Substitutions in a minibinder against the immunity protein Imm1

The target was the immunity protein Imm1 from Pseudonocardiaceae.

Target sequence: MGDIRIRSWHGQKADSEVVEGASESQLRDAIDALDNKVTTEVTVDQADGSYLSIGGGAGRYHVSYGNSEDEYFTLQDESRSGGEEKLVTGGQLGVFDAASVVGKSLAVRAAATFLESGRLDDSLTWKES

Starting minibinder sequence: MEEYVVVFEENGELIFDDELEARRMVLFIAKNKVGMPVREAYYLLVKTGKVPEKYKLKLEKRR

Modelled complex:
């Protein structure tokens, strides 16, 4: 059972809403609120310090995982390889490898598994950094 | 009253009330925007509080 944080931007100032012990329904609603513009990150936190962050919105997402052992992984959709995609993350427009930009169903699937189990979905492709 | 400011590039600032969120943003920017290895960024945050000047990335505490 994890917490979620929903981050919006007021100019350069981050504002976060926290939902403790979030349900999968609350997670889906948070991801739905991502608009690739103002509300640009949802983070799922686990008690052991690991986290999964979903950035972007409006159908295109960047999903990353970090933990207290300095491991960092990014969700891949290899069917999207070749080229680059622009996505708003951290309130800033960024340029990402196309393979690291995923659709909503993959983002929700990865986030829901992490929320429930604290683990990465090993049926998905993760790239270590 | 404390603010944690991630300064990146010459004029980008992101302002947080929460140190953990600011530190995670430093790691995200290090990896995804400036191409710094995450382990290097993590080490510098733990040991020195800043990264090599060439990445133009730092974390400041402001009152």
């Amino acid at each position: 059972m994890g917490d979620i944080r929903i981050r919006s931007w007021h100019g350069q100032k981050a504002d976060s809403e926290v939902v403790e012990g979030a349900s999968e329904s609350q997670l889906r609603d948070a991801i739905d609120a991502l608009d690739n513009k103002v509300t640009t990150e949802v983070t799922v936190d686990q008690a052991d310090g690991s986290y999964l962050s979903i950035g972007g919105g409006a159908g295109r997402y960047h999903v990353s995982y970090g933990n207290s052992e300095d491991e960092y992984f990014t969700l891949q959709d290899e069917s999207r390889s070749g080229g680059e995609e622009k996505l708003v993350t951290g309130g800033q427009l960024g340029v990402f490898d196309a393979a690291s930009v995923v659709g909503k169903s993959l983002a929700v699937r990865a986030a829901a598994t992490f929320l429930e189990s604290g683990r990465l979905d090993d049926s998905l492709t993760w790239k270590e950094s | 009253m404390e603010e944690y400011v991630v300064v990146f590039e010459e004029n980008g600032e992101l302002i947080f009330d929460d140190e953990l969120e600011a530190r995670r943003m430093v790691l995200f920017i290090a990896k995804n925007k400036v191409g710094m290895p995450v382990r290097e960024a993590y080490y510098l945050l733990v040991k020195t509080g800043k990264v090599p000047e060439k990445y133009k990335l730092k974390l400041e505490k402001r009152r």

All structures and outcomes reported here were computed, and none was measured.

In round 1, as a result of M25F, predicted affinity decreased relative to the starting design. Binder M25, in the first helix, had rested against target W9 and G90. The variant could not be placed on the target with confidence, so its contacts were unknown. A rigid ring may have fitted this spot less readily than the flexible methionine.

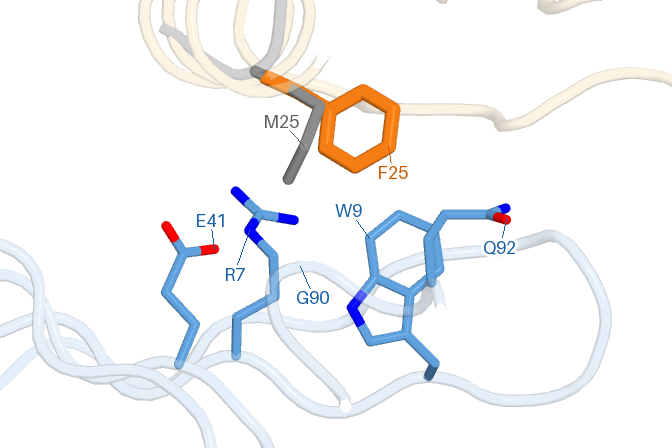
Close-up of M25F, with the old side chain in gray, the new one in orange and target R7, W9, E41, G90 and Q92 in blue. The close-ups each come from a single predicted structure, whose polar contacts are dashed; the text counts only contacts that most of the models share.

In round 2, the F16E+L27F form of the binder was predicted to grip the target far less tightly. Binder F16, on the second strand, had lain against target R7, W9 and A14, while L27 in the first helix had only grazed target Y51. No reliable arrangement of the complex emerged. Glutamate might have paired with target R7, but it gave up the broad nonpolar face of the ring, a plausible cost that could not be separated from that of L27F.

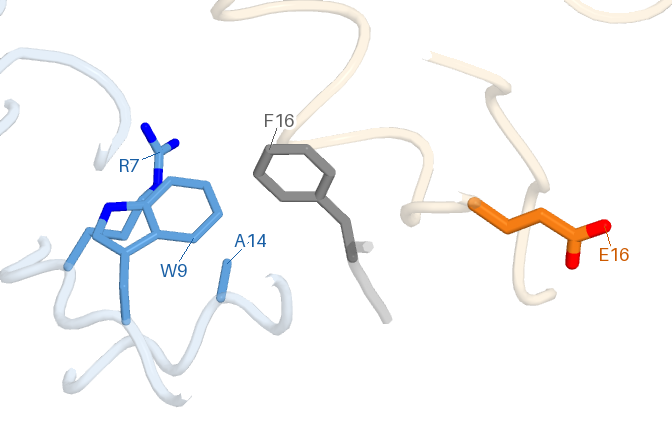
F16E laid onto the earlier design's pose, with target R7, W9 and A14.

Round 3 tested N32Y, and the computed verdict was a loss. Binder N32, in the first helix, had formed a hydrogen bond with target Y72 and touched target F96. Tyrosine may have been too bulky beside these aromatic residues, although the variant's position was too uncertain to show this.

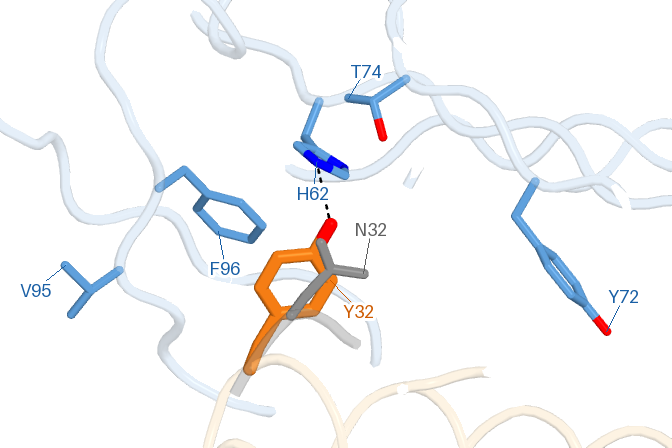
N32Y among target H62, Y72, T74, V95 and F96.

In round 4, variant V46R showed a large gain in predicted affinity and became the running best. Binder V46, in the second helix, had made no persistent contact with the target. The longer, positively charged arginine reached target D70 and formed a salt bridge. Binder Y42 also gained a hydrogen bond to the backbone of target E71, while binder N32 lost its bond to target Y72. The new charge pair probably anchored the second helix against this acidic stretch, and R46 was carried forward.

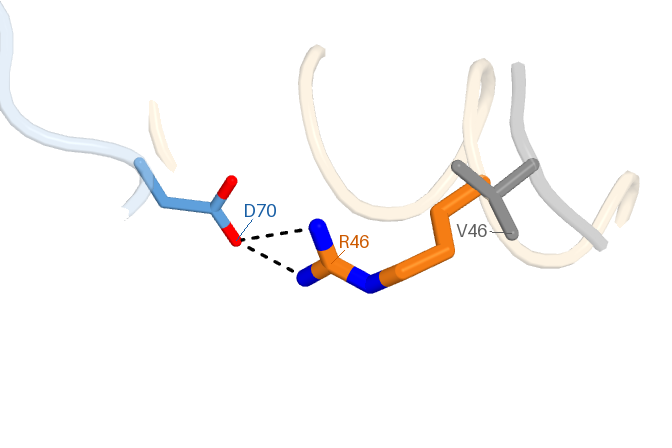
V46R shown with target D70.

In round 5, following F8Y, the modelled complex was far less stable than that of the running best. Binder F8, on the first strand, had leaned against target Q92. The substitution added only a hydroxyl group, yet the binder no longer took up a well-defined position. A hydroxyl is costly to bury without a hydrogen-bonding partner, but no contacts were available to confirm that explanation.

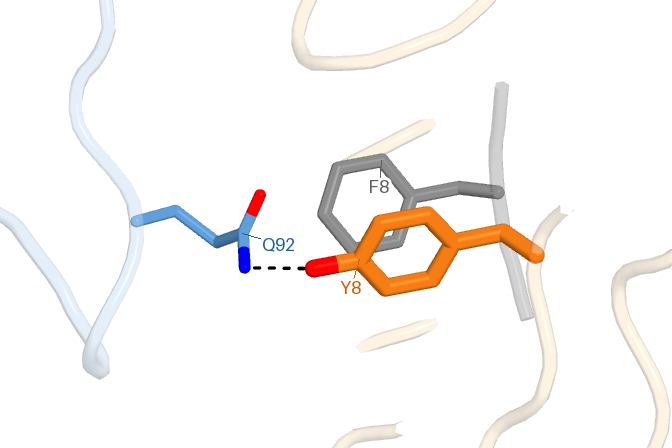
F8Y shown with target Q92.

In round 6, F16M+R46T amounted to a large loss for predicted binding. The pair removed both the strand's aromatic ring, which had covered target R7, W9 and A14, and the helix's arginine, which had paired with target D70. The new contacts could not be established. Threonine, being short and neutral, presumably surrendered the gain of round 4, so the result did not reveal whether methionine alone was tolerated at binder position 16.

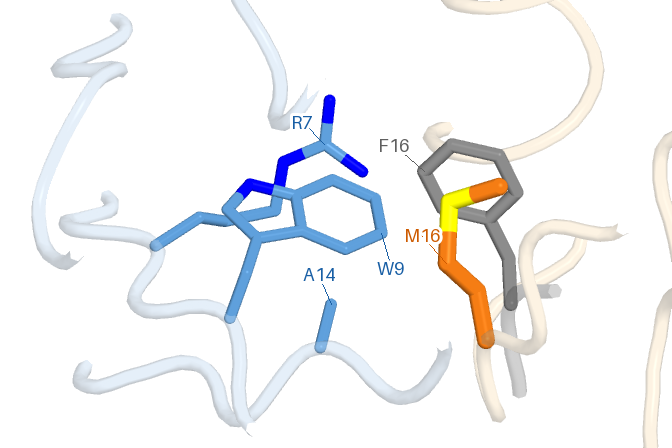
F16M beside target R7, W9 and A14.

In round 7, as a result of F16W+D17N, computed affinity fell sharply. In the running best, D17 in the loop after the second strand formed a salt bridge with target K13. Asparagine kept a similar shape without the charge, and tryptophan required more room than F16 had occupied against target R7, W9 and A14. Either change could have been responsible, and the variant gave no trustworthy model to distinguish them.

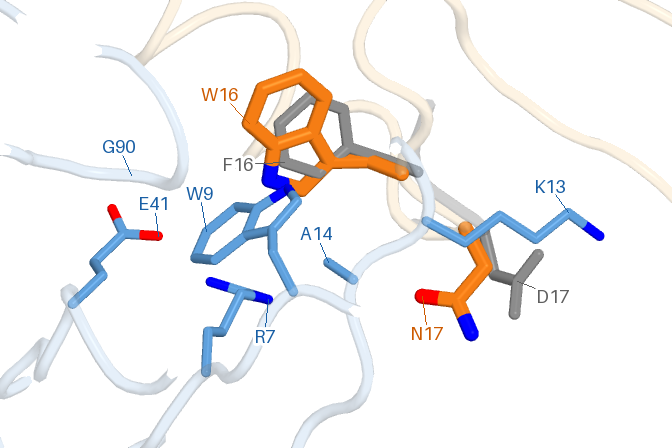
F16W+D17N with target R7, W9, K13, A14, E41 and G90.

In round 8, the M25F+R39F form was predicted to hold the target much less tightly. Binder M25 had contacted target G90, whereas R39 in the second helix had only brushed target D70 and E128. How the variant sat on the target remained unresolved. M25F had already been unfavorable alone, and removing a positive charge near acidic target residues may have added to the penalty.

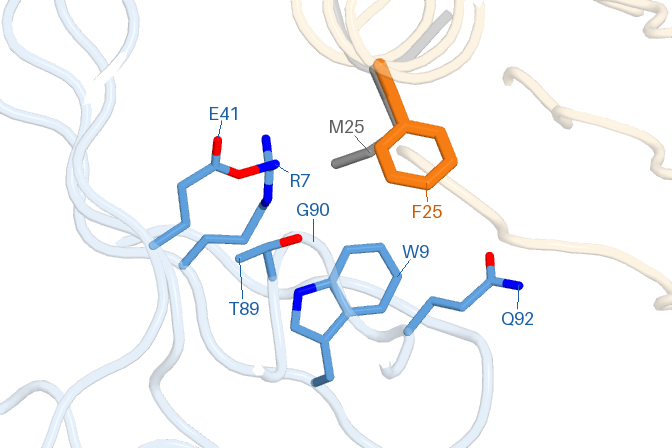
M25F with target R7, W9, E41, T89, G90 and Q92.

Round 9 evaluated L14D+Y42N, and the predicted verdict was a large loss. On the second strand, D14 retained the leucine's contacts with target W9 and Q92 and added a hydrogen bond to the latter. In the second helix, N42 stayed against target D70 and hydrogen-bonded to it, but lacked the tyrosine's bond to the backbone of target E71. The salt bridge from binder D17 to target K13 also disappeared. The new hydrogen bonds evidently did not compensate, perhaps because small polar groups had replaced side chains better suited to covering the target's surface.

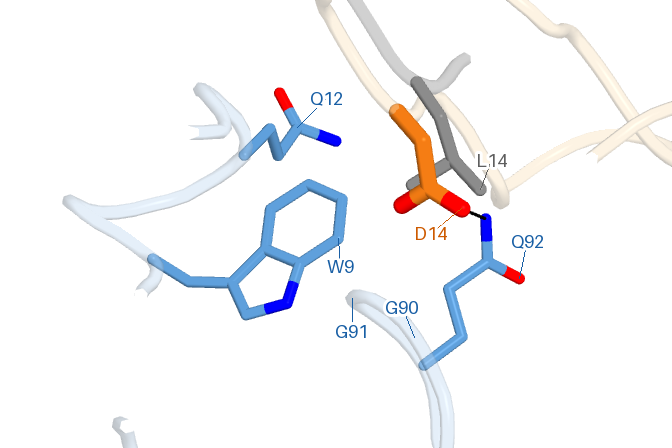
L14D near target W9, Q12, G90, G91 and Q92.

In round 10, variant D18G+V38I showed a large loss in expected affinity. Binder D18, in the loop before the first helix, had formed a salt bridge with target R5, and V38 in the second helix had nestled against target Y72 and S129. Glycine removed the charge and probably loosened the loop, while isoleucine added bulk at an existing contact. With no dependable structure for the variant, neither effect could be singled out.

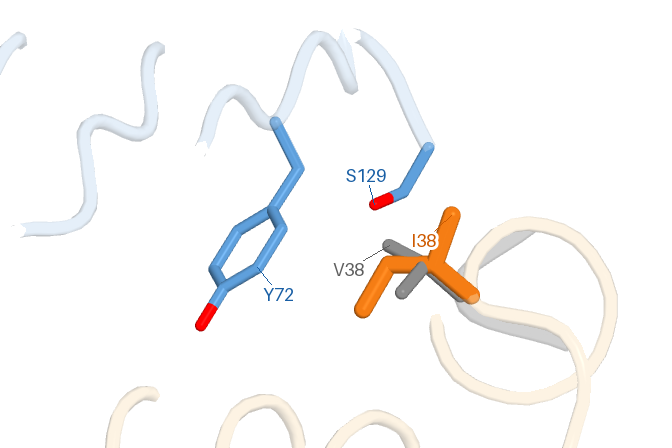
V38I beside target Y72 and S129.

In round 11, following E21L+L27S, the complex was predicted to be much less stable. Both substitutions lay in the first helix, where E21 had formed salt bridges with target R5 and R7 and a hydrogen bond with target S16. The variant's placement was uncertain, but a leucine side chain could supply none of these interactions. Their loss seemed the likelier cause, since binder L27 had only skimmed target Y51, although L27S was not tested alone.

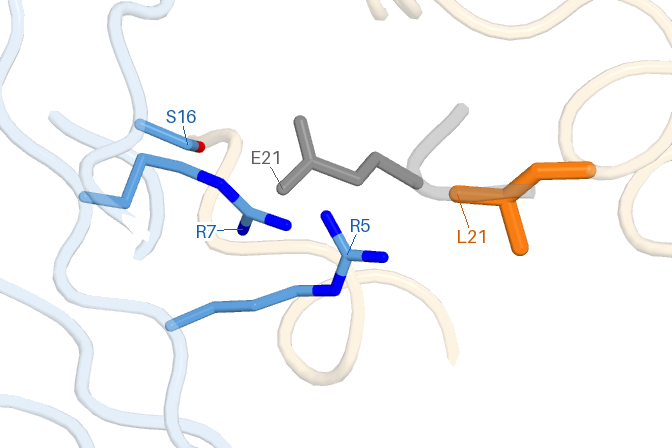
E21L laid onto the earlier design's pose, with target R5, R7 and S16.

In round 12, K33F+T48G represented a gain for predicted binding, and both substitutions joined R46 in the running best. Binder K33, in the first helix, had made only marginal contact with target T89, Q92, L93 and G94. The phenylalanine settled against target Q92, L93 and G94, whereas binder loop position 48 had no lasting contact before or after. Elsewhere, binder L27 came to rest on target Y72, and binder L14 lost contact with target Q92. The ring's fit against an uncharged stretch of target strand offered the simplest explanation, but an effect of glycine on the loop was not excluded.

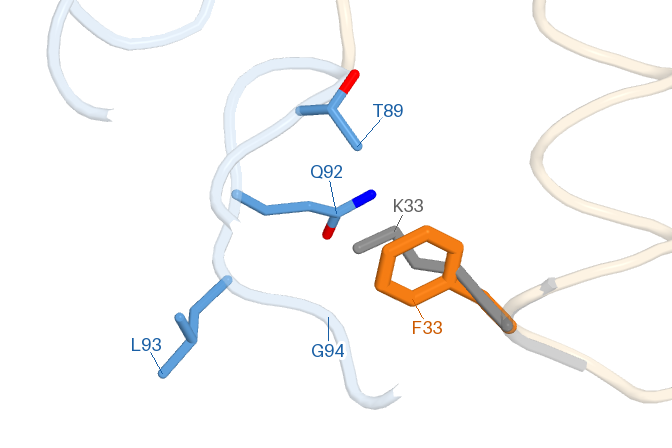
K33F alongside target T89, Q92, L93 and G94.

In round 13, as a result of E21D+M25F, predicted affinity dropped steeply. The shorter D21 kept the salt bridge to target R7 and the hydrogen bond to target S16, but it no longer paired with target R5 and lay near the like charge of target E41. Binder F25 contacted target R7, G90 and Q92. The strands' contacts also changed: binder N11 and L14 gained interactions with target Q12, while binder E3 and D17 lost their salt bridges to target K13. Poorer charge pairing may therefore have compounded the penalty seen earlier for M25F alone.

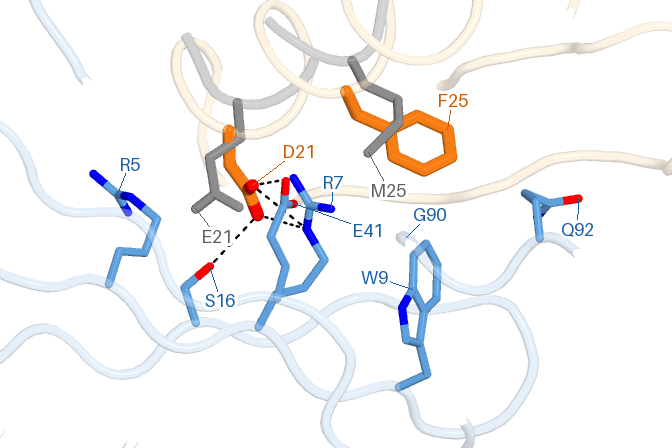
E21D+M25F with target R5, R7, W9, S16, E41, G90 and Q92.

In round 14, the K31Y+N32Y form was modelled as gripping the target far less tightly. In the first helix, Y31 preserved the lysine's contacts with target Y72 and S129 and added a hydrogen bond to the serine. Binder Y32 still touched target F96, extended onto target H62 and Y72, and hydrogen-bonded to target H62 and T74. Binder L14 regained target Q92, although binder D17 lost its salt bridge to target K13. These mostly richer contacts did not explain the loss, which nevertheless agreed in direction with N32Y alone.

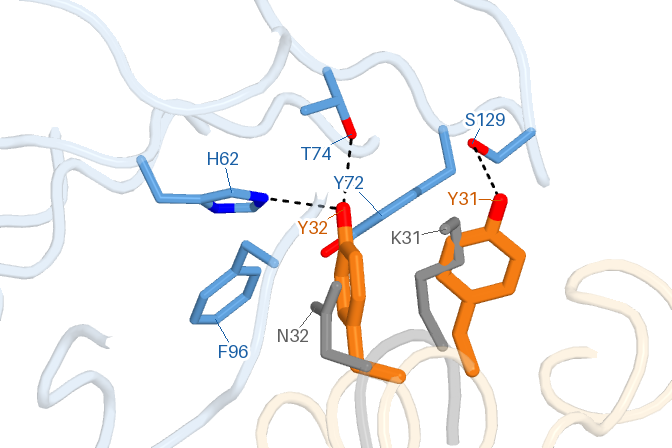
K31Y+N32Y among target H62, Y72, T74, F96 and S129.

Round 15 examined N11Q+L14Y, and the computed verdict was a large loss. Binder loop position 11 remained peripheral, exchanging a glancing contact with target Q12 for similar ones with target Q92 and L93. On the second strand, Y14 touched target Q92 as well as W9. Binder F8 lost target Q92, binder E13 lost its backbone hydrogen bond to target Q12, and binder M25 shifted from target G90 to W9. The larger ring may have displaced its neighbors, at a cost that a restored bond from binder N32 to target Y72 did not offset.

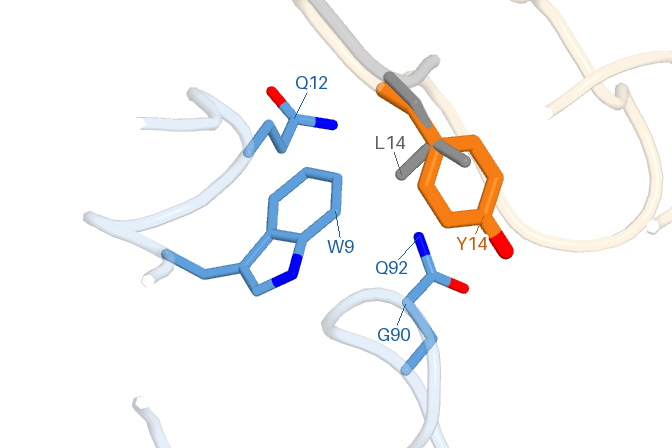
L14Y near target W9, Q12, G90 and Q92.

In round 16, variant Y42H showed a large loss in predicted affinity. Histidine remained against target D70 and formed a hydrogen bond with it, but the tyrosine's bond to the backbone of target E71 was gone. Binder F8 and F33 both lost contact with target Q92, while binder L14 regained it and binder N32 bonded again to target Y72. Asparagine had made the same exchange of hydrogen bonds in round 9, suggesting that binder position 42 needed the reach of tyrosine to engage the target backbone.

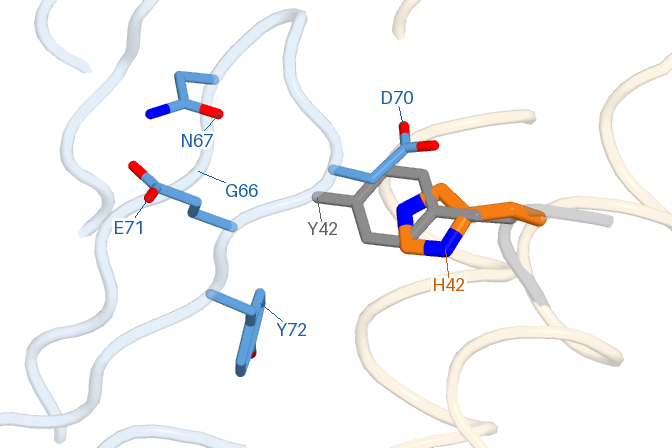
Y42H with target G66, N67, D70, E71 and Y72.

In round 17, following F33N, the computed complex was far less stable. Where the phenylalanine in the first helix had covered target Q92, L93 and G94, asparagine scarcely reached the first two, and binder L27 lost its contact with target Y72. Because binder G48 was still present, this single substitution supported the inference that the ring itself mattered.

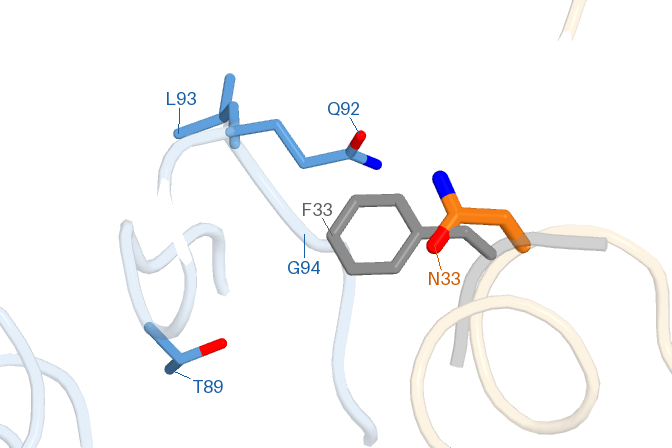
F33N alongside target T89, Q92, L93 and G94.

In round 18, F33T amounted to a loss for predicted binding. Threonine at this position in the first helix made no sustained contact with the target, abandoning target Q92, L93 and G94. A small polar side chain again appeared unable to replace the ring. The penalty was milder than with asparagine, possibly because binder L27 kept its contact with target Y72.

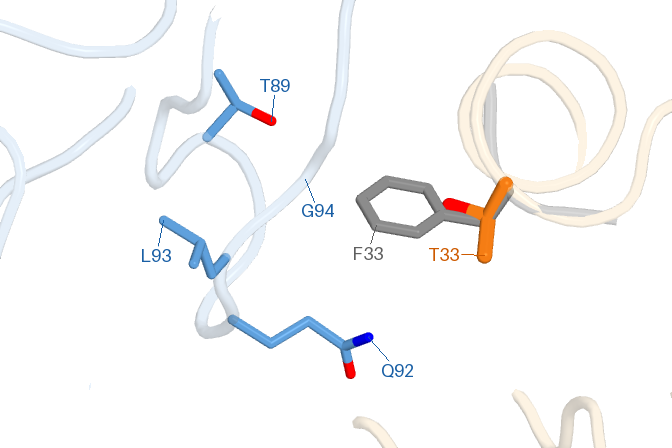
F33T alongside target T89, Q92, L93 and G94.

The best design overall was that of round 12, V46R+K33F+T48G. It was predicted to bind far better than the starting design, and its interface was modelled with confidence.

Final minibinder sequence: MEEYVVVFEENGELIFDDELEARRMVLFIAKNFVGMPVREAYYLLRKGGKVPEKYKLKLEKRR

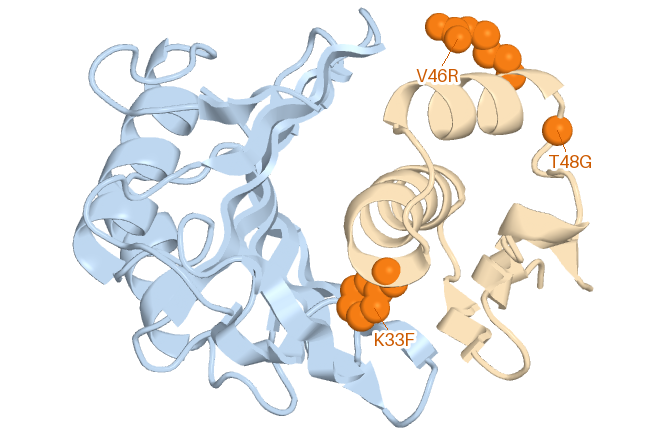
The whole final complex, with the target in pale blue, the binder in pale orange and the side chains that differ from the start as orange spheres.

Taken together, the predictions favored a binder that paired its second strand with the target, through backbone hydrogen bonds from I15 to target Q12 and A14, and that matched the target's local charges. Acidic binder residues suited the basic patch, with E21 facing target R5 and R7, and E3 and D17 facing target K13. Arginines suited the acidic sites, with binder R24 at target D45 and binder R46 at target D70. Of these, R46 was the one whose benefit was isolated.

The predictions also favored nonpolar and aromatic side chains of particular sizes. On the binder, these were phenylalanine at position 8 against target Q92, at 16 against target R7, W9 and A14, and at 33 against target Q92 to G94, along with leucine at 14, methionine at 25 and a tyrosine at 42 that reached the backbone of target E71. Binder F28 lay against target T89 and F96 but was never varied. Single substitutions argued against tyrosine at binder positions 8 and 32, phenylalanine at 25, histidine at 42 and small polar residues at 33. Changes at 14, 16 and 21 were also disfavored, though only tested in pairs. Additional hydrogen bonds or contacts did not by themselves improve predicted binding, particularly where existing salt bridges or backbone bonds were lost.